Substitutions in a nanobody directed at a hemin receptor

The target, a hemin receptor from a Rhodospirillaceae bacterium: MNEKPIVPDGVGPHELRELDLMLAGEKPLAMFVDEDPGNFIIPEADFDPHVQAGTFIKGEAVYRKPDVSYAPRHVYFALPSEGWRIDAMHAINEAICTGRRKATDEDEREIGRLLGYSRAQVQAFLDWRNQLQP

The starting binder, a nanobody: EVQLVESGGGLVQPGGSLRLSCAASGFPFSFYAMSWVRQAPGKGLEWVSYISSGGDNTNYADSVKGRFTISRDNSKNTLYLQMNSLRAEDTASYYCARLPTIESPKFVWGQGTLVTVSS

Folding the sequences together gives this model.
Amino acid sequence: MNEKPIVPDGVGPHELRELDLMLAGEKPLAMFVDEDPGNFIIPEADFDPHVQAGTFIKGEAVYRKPDVSYAPRHVYFALPSEGWRIDAMHAINEAICTGRRKATDEDEREIGRLLGYSRAQVQAFLDWRNQLQP
Amino acid sequence: EVQLVESGGGLVQPGGSLRLSCAASGFPFSFYAMSWVRQAPGKGLEWVSYISSGGDNTNYADSVKGRFTISRDNSKNTLYLQMNSLRAEDTASYYCARLPTIESPKFVWGQGTLVTVSS
Repeated sequence: MNEKPIVPDGVGPHELRELDLMLAGEKPLAMFVDEDPGNFIIPEADFDPHVQAGTFIKGEAVYRKPDVSYAPRHVYFALPSEGWRIDAMHAINEAICTGRRKATDEDEREIGRLLGYSRAQVQAFLDWRNQLQP
Repeated sequence: EVQLVESGGGLVQPGGSLRLSCAASGFPFSFYAMSWVRQAPGKGLEWVSYISSGGDNTNYADSVKGRFTISRDNSKNTLYLQMNSLRAEDTASYYCARLPTIESPKFVWGQGTLVTVSS
């Protein structure tokens, strides 16, 4: 077994804590990705009662390319005053996932900002990811 | 459970070709960018190639440009590396890697497949 790269400090601080952070008002938007058709486990069922209670609002979309029977399904949860973040995230993901344009570093920064990561956390992630490719 | 399983390695003469495959399961494959990484005996990791989630953006290490081609078939959850004009210095274990996202920062790679280029 070869050594895996280790996730650096400051990368992914919201992972597995999205619900808790949103309930505390500390994270404005969470995004989870499934497939259509498909059946991966995402924490949608943990969030849905809070949407019913009015604590969160929900968006979802399937981003299908022409001539492809298979597509990512995105589920968004936001704090009630942060619904504009769902619209902004949707616009970015639709363009990229449907192939209308290529993703850029600016898109990654905006995605991170919309999800409630700091500029430093987004930069730590970008530096990390750039080490994992040519 | 997230899994990446590489195959297609073996012994080949210089100038020969091999096609590596990587079967992915347990995650939405089409959402993730992917890489091939290799490790020669006694050496560090070298990031060989990158492909975007949709397959329309690729990049290569200078050492393999023009000889290797990365591709993916999202309908089959499979990543490929076509290796042509193989050289002795291409001898390595080759690993398929799922690149992290900001919400899913965990690096995932497989068990590897050994490629030996020898006369």

The site had several parts. The binder's CDR3 loop lay against a largely nonpolar patch of target Tyr117, Val122, Phe125 and Trp128, bordered by Gly12 and the acidic Glu15. CDR1 met target Val33, Glu35 and His74, while framework Trp47 covered the target's tail, Leu132 to Pro134.

Every structure and binding outcome here was computed, and none was measured. Numbering is sequential along each chain and follows no antibody scheme.

1. The first mutant was Phe31→Met/Ser53→Ala. In CDR1, Phe31 had rested on target Val33 and His74, while Ser53 in CDR2 had no lasting partner. This variant was predicted to gain affinity and became the current lead. The new methionine kept target His74 and reached Pro72 and Cys97, and Ala53 stayed free. A flexible nonpolar chain may have fitted better than a rigid ring, although neither substitution was tested alone.

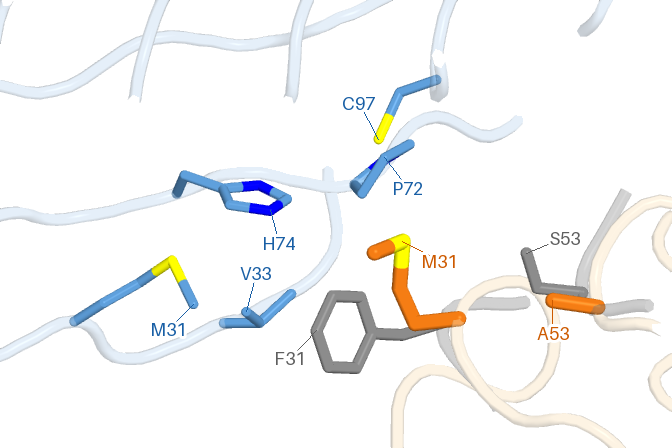
Phe31→Met/Ser53→Ala with target Met31, Val33, Pro72, His74 and Cys97, showing old side chains in gray, new ones in orange and target residues in blue. In every panel, a dashed line is a polar contact in that particular model; the text goes by what most predictions agree on, which may be fewer bonds.

2. Next came Phe27→Leu/Pro100→Asn. Phe27 in CDR1 had grazed target Phe40, and Pro100 in CDR3 had nestled against target Phe125, Trp128, Arg129 and Leu132. The modelled interaction suffered badly, and the mutant was dropped. Asn100 made a backbone hydrogen bond to target Arg129 but lost Trp128 and Leu132, while Leu27 still only brushed Phe40. A polar amide was probably a poor replacement for proline's compact nonpolar ring.

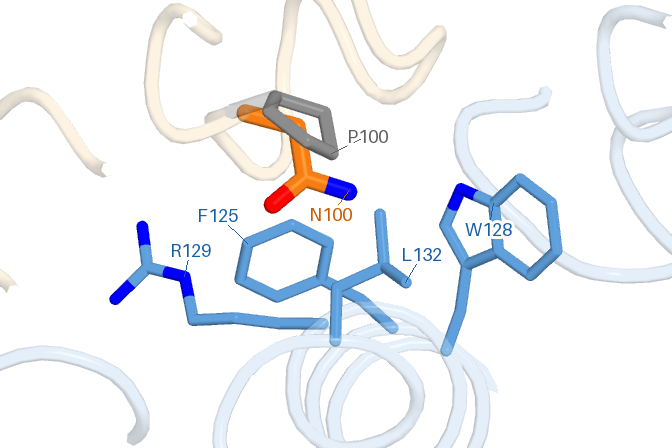
Pro100→Asn with target Phe125, Trp128, Arg129 and Leu132.

3. Pro28→Arg/Ile102→Tyr replaced a CDR1 proline lying on target Val33 and Phe40, and a CDR3 isoleucine lying on Tyr117, Val122 and Phe125. Next to the current lead, the variant was predicted to bind far worse. Yet Tyr102 added target Glu108, Ile111, Gly112 and Leu115, and Arg28 hydrogen-bonded to the backbone of target Val33. Contacts with target Cys97, Lys102 and Leu132 were lost elsewhere, so the bulkier residues may have disturbed the wider fit.

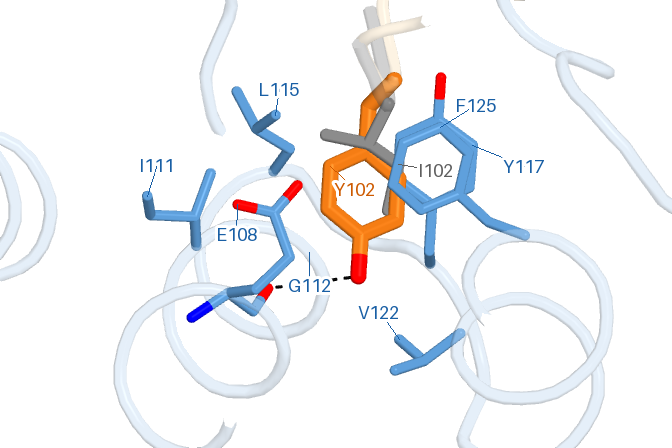
Ile102→Tyr with target Glu108, Ile111, Gly112, Leu115, Tyr117, Val122 and Phe125.

4. Met31→Gln/Asn57→Glu changed the methionine that touched target Pro72, His74 and Cys97, and a CDR2 asparagine that skimmed target Lys102. The variant was computed to be about as effective a binder as the current lead, which stayed. Gln31 retained only target Pro72, and Glu57 found no stable partner. Methionine's additional packing was apparently dispensable in this pairing.

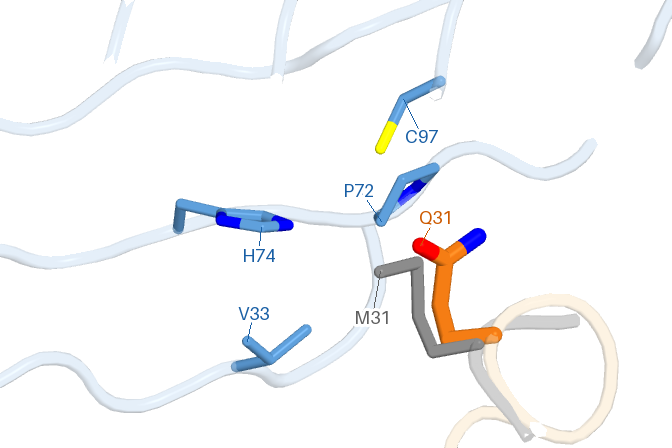
Binder Met31→Gln with target Val33, Pro72, His74 and Cys97.

5. Ile102→Lys/Glu103→Tyr altered adjacent CDR3 residues. Ile102 had occupied the nonpolar patch, while Glu103 had touched target Leu115 and Tyr117 and formed a salt bridge with Lys27. Given these substitutions, the variant was expected to fall far short of the current lead. It could not be placed reliably on the target, leaving its contacts unknown. Burying lysine's charge among nonpolar residues was one plausible cost.

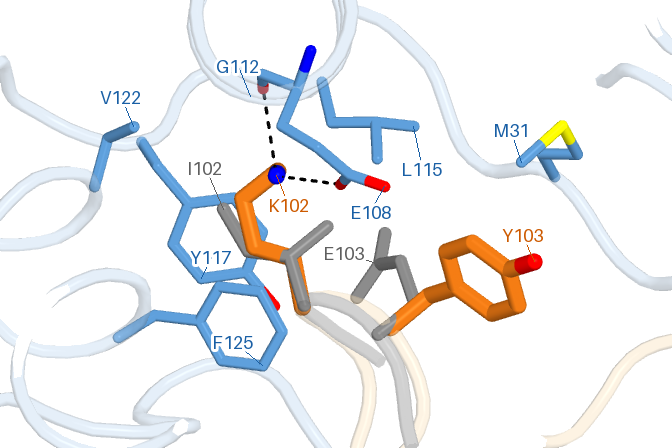
Ile102→Lys/Glu103→Tyr with target residues including Leu115, Tyr117, Val122 and Phe125.

6. Gly26→Ser/Leu99→Ile involved two lightly engaged residues, Gly26 of CDR1 beside target Phe40 and Leu99 of CDR3 beside target Arg129 and Leu132. The variant was predicted to lose much of the current lead's affinity. Ile99 settled on target Arg129, but binder Ser35 and Trp47 lost their hold on Leu132. The local contacts explained little. Losing glycine's flexibility, or branching nearer the backbone at position 99, may have strained a loop.

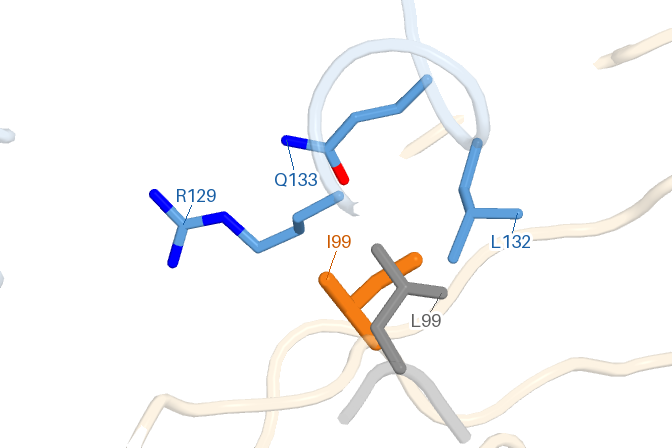
Leu99→Ile with target Arg129, Leu132 and Gln133.

7. Asn59→Ser/Pro100→Asp replaced a CDR2 residue that brushed target Pro134, along with the proline seated on target Phe125 and Trp128. The computed interaction suffered severely, and the current lead stood. No dependable binding arrangement emerged. As with asparagine, a polar group, now also charged, probably suited the aromatic surface poorly.

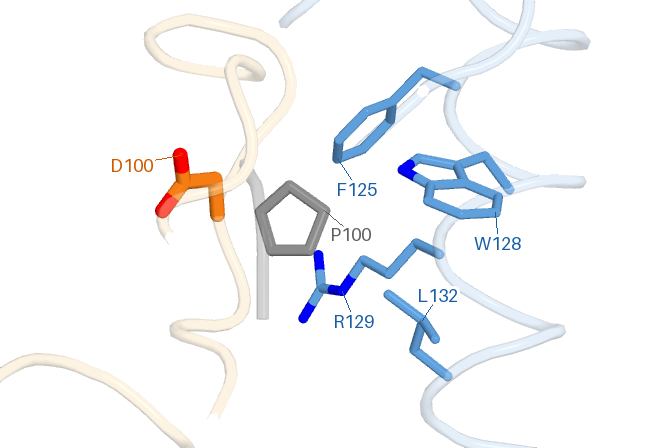
Pro100→Asp with target Phe125, Trp128, Arg129 and Leu132.

8. Asn59→His/Pro105→Asp changed the same asparagine and a CDR3 proline that lay on target Gly12 and Glu15. Compared with the current lead, predicted binding was far worse. His59 hydrogen-bonded to target Gln133, but binder Trp47 lost that residue and Pro134. Asp105 touched target Val7 and Val11 and sat near Glu15. Repulsion between the acids and poorer packing on the tail could both have contributed.

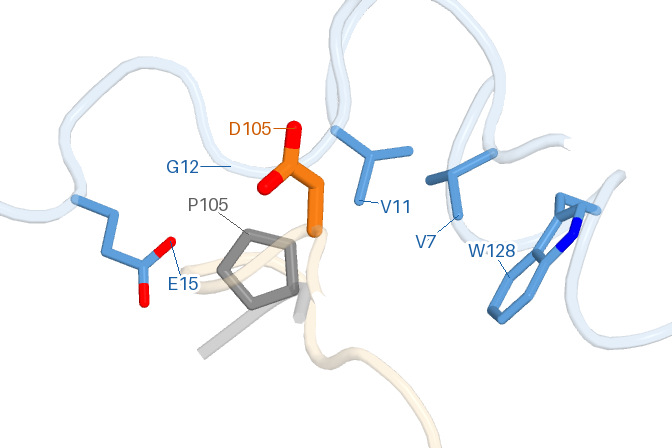
Pro105→Asp with target Val7, Val11, Gly12, Glu15 and Trp128.

9. Glu103→Ala/Pro105→Leu again replaced the proline on target Gly12 and Glu15, together with a glutamate that paired with target Lys27 but lay near Glu18. The variant was modelled as a stronger binder and became the current lead. The binder shifted, and Leu105 kept proline's partners while adding target Phe125. Ala103 made only glancing contacts. Added nonpolar packing and relief of charge repulsion may have outweighed the lost salt bridge.

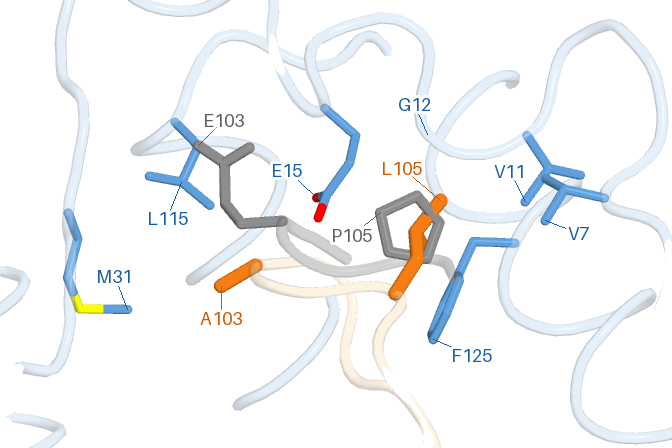
Glu103→Ala/Pro105→Leu with target residues including Gly12, Glu15, Leu115 and Phe125.

10. Phe27→Tyr/Ser30→Lys lay within CDR1. Phe27 now rested on target Glu35, while Ser30 hydrogen-bonded to target Lys65 and touched Ile96. With this pair, the variant was expected to fall short of the current lead. Tyr27 merely grazed target Phe40, and Lys30 bonded to the backbone of target Cys97. Binder Asn74 and Asn77 also lost their bonds to target Lys65, which the added positive charge may have repelled.

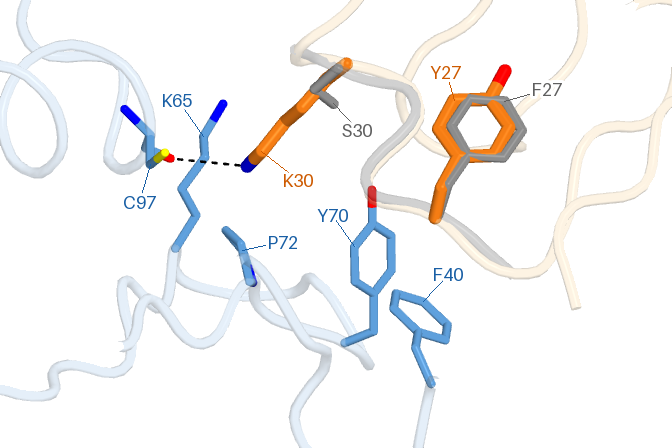
Phe27→Tyr/Ser30→Lys, with the old binder overlaid on the new pose, near target Phe40, Lys65, Tyr70, Pro72 and Cys97.

11. Ala53→Pro/Gly54→Pro changed CDR2 residues at the fringe of the interface, by target Lys102 and Ala103. The variant roughly kept its predicted affinity and was not carried forward. Neither proline held a contact, and the binder shifted, trading some contacts for others. This turn seemed peripheral enough to tolerate stiffening.

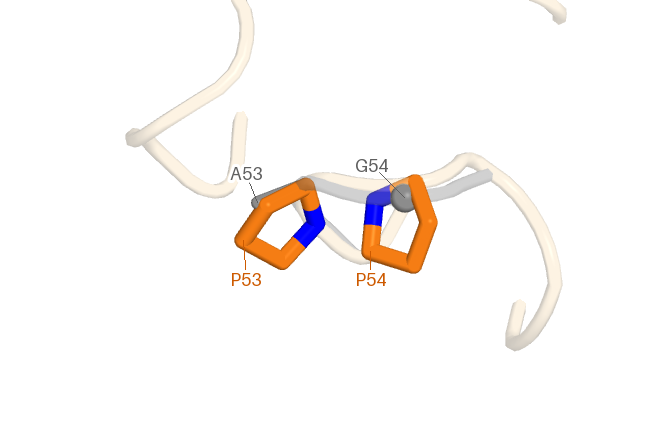
Ala53→Pro/Gly54→Pro, with the old binder overlaid on the new pose and no target residue near enough to draw.

12. Gly26→Ala/Leu105→Glu replaced a glycine that skimmed target Glu35, Tyr70 and Pro72, and the leucine on target Gly12, Glu15 and Phe125. The predicted interaction suffered, so the current lead remained. Ala26 met target Phe40. Glu105 hydrogen-bonded with target Glu15 but brought like charges together and lost Phe125. Taken with the earlier aspartate, this suggested that acids fitted position 105 poorly.

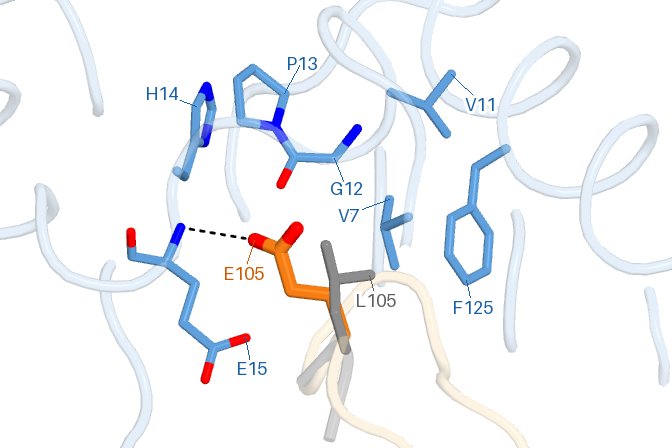
Leu105→Glu with target residues including Val11, Gly12, Glu15 and Phe125.

13. In Asn57→Glu/Pro100→Leu, the asparagine had brushed target Asp105, and the proline had lain on target Phe125 and Trp128 with a backbone bond to Arg129. Beside the current lead, the variant was computed to bind far worse. Leu100 kept those partners and Glu57 formed a salt bridge with target Lys102, but the binder moved and its Met31 left target Ile96 and Cys97. Since Glu57 had been tolerated earlier, losing proline's backbone constraint was the likelier cause.

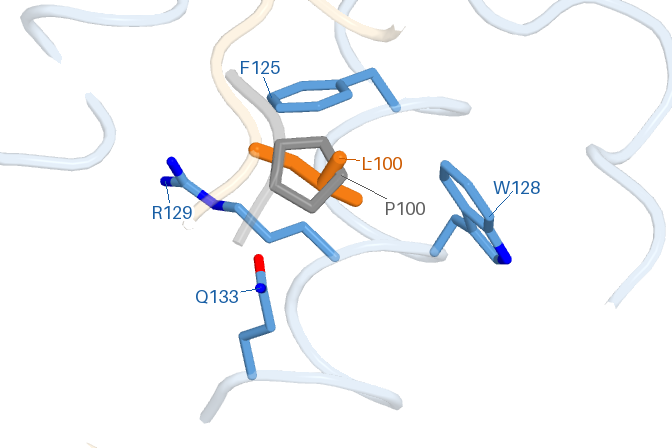
Pro100→Leu with target Phe125, Trp128, Arg129 and Gln133.

14. Phe27→Ile/Leu99→Gly replaced side chains that leaned on target Glu35 and Arg129, respectively. As a variant of the current lead, it was predicted to be a weaker binder. Neither new residue maintained a contact, and binder Pro100 lost its backbone bond to target Arg129. Reduced packing and a looser CDR3 were both possible reasons.

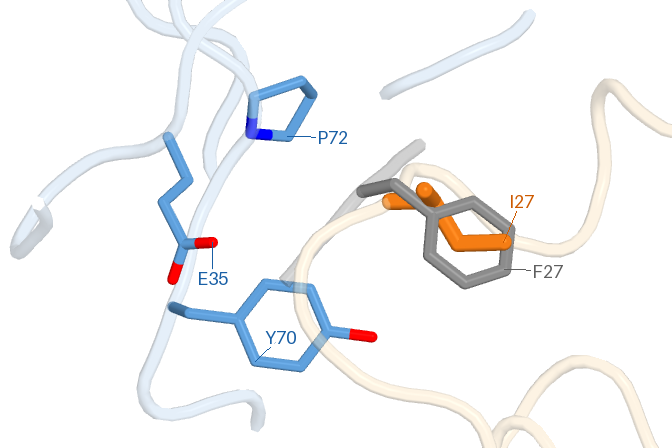
Phe27→Ile with target Glu35, Tyr70 and Pro72.

15. Tyr50→Gln/Asn57→Asp altered CDR2, where Tyr50 had rested on target Gln133 and Asn57 had grazed target Asp105. Given this pair, the variant was expected to roughly equal the current lead, which was retained. Gln50 bonded to the backbone of target Leu132, and Asp57 made a salt bridge with target Lys102. The binder also shifted, so gains and losses may have cancelled.

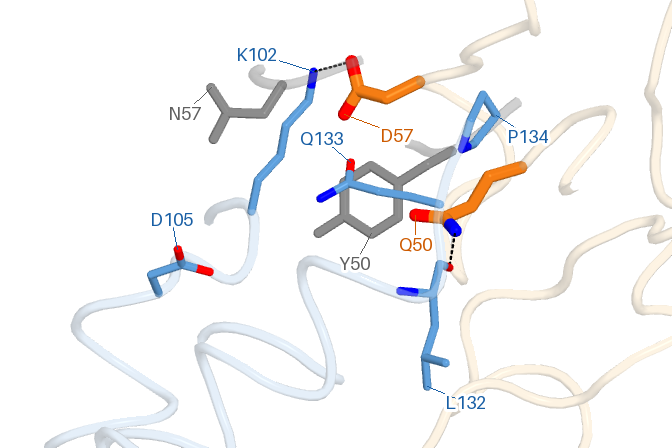
Tyr50→Gln/Asn57→Asp with target Lys102, Asp105, Leu132, Gln133 and Pro134.

16. Ser30→Ala/Ser104→Asp replaced the serine engaging target Lys65 and Ile96, and a CDR3 serine in faint contact with target Glu15. The variant was predicted to gain affinity and became the current lead. Ala30 only skimmed target Ile96 and Ala103, and Asp104 sat near the like-charged target Glu15, so local contacts did not explain the gain. Subtle resettling may have helped, since binder Pro100 regained target Leu132 and binder Glu1 made a backbone bond to target Glu35.

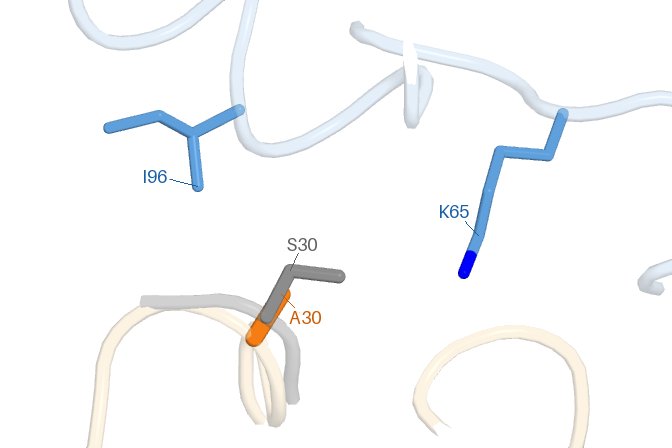
Ser30→Ala with target Lys65 and Ile96.

The best design overall carried Ser30→Ala/Phe31→Met/Ser53→Ala/Glu103→Ala/Ser104→Asp/Pro105→Leu, from mutants 1, 9 and 16. Its interface was modelled with confidence, and it was predicted to bind far better than the starting nanobody.

The final sequence: EVQLVESGGGLVQPGGSLRLSCAASGFPFAMYAMSWVRQAPGKGLEWVSYISAGGDNTNYADSVKGRFTISRDNSKNTLYLQMNSLRAEDTASYYCARLPTIADLKFVWGQGTLVTVSS

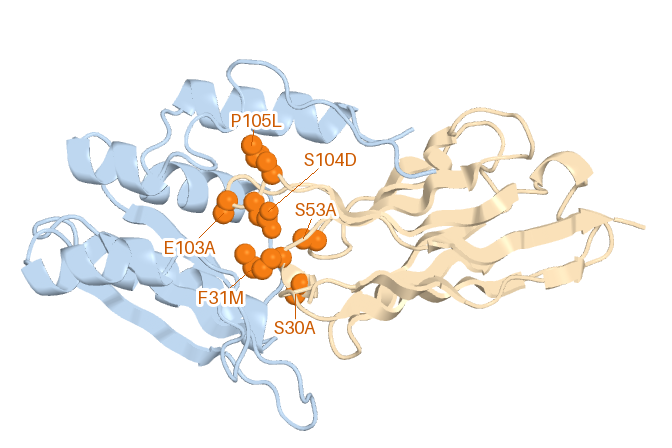
The final complex, with the target in pale blue, the binder in pale orange and side chains that differ from the start as orange spheres.

The predictions favored a nonpolar CDR3 core gathered around target Phe125: a rigid proline at binder position 100, isoleucine at 102 and leucine at 105. Alanine at 103 and aspartate at 104 accompanied predicted gains, as did alanine at 30 and methionine at 31, the last lying on target Ile96 and Cys97. Binder Trp47 held the target's tail, while CDR2 positions 50, 53, 54 and 57 tolerated change.

The predictions argued against replacing binder Pro100, placing a bulky ring or positive charge at 102, or placing an acid at 105. Every mutant that altered binder Gly26, Phe27 or Leu99 also lost predicted affinity. Because substitutions came in pairs, these preferences remained inferences, but together they favored preserving loop shape and nonpolar fit over adding hydrogen bonds or salt bridges.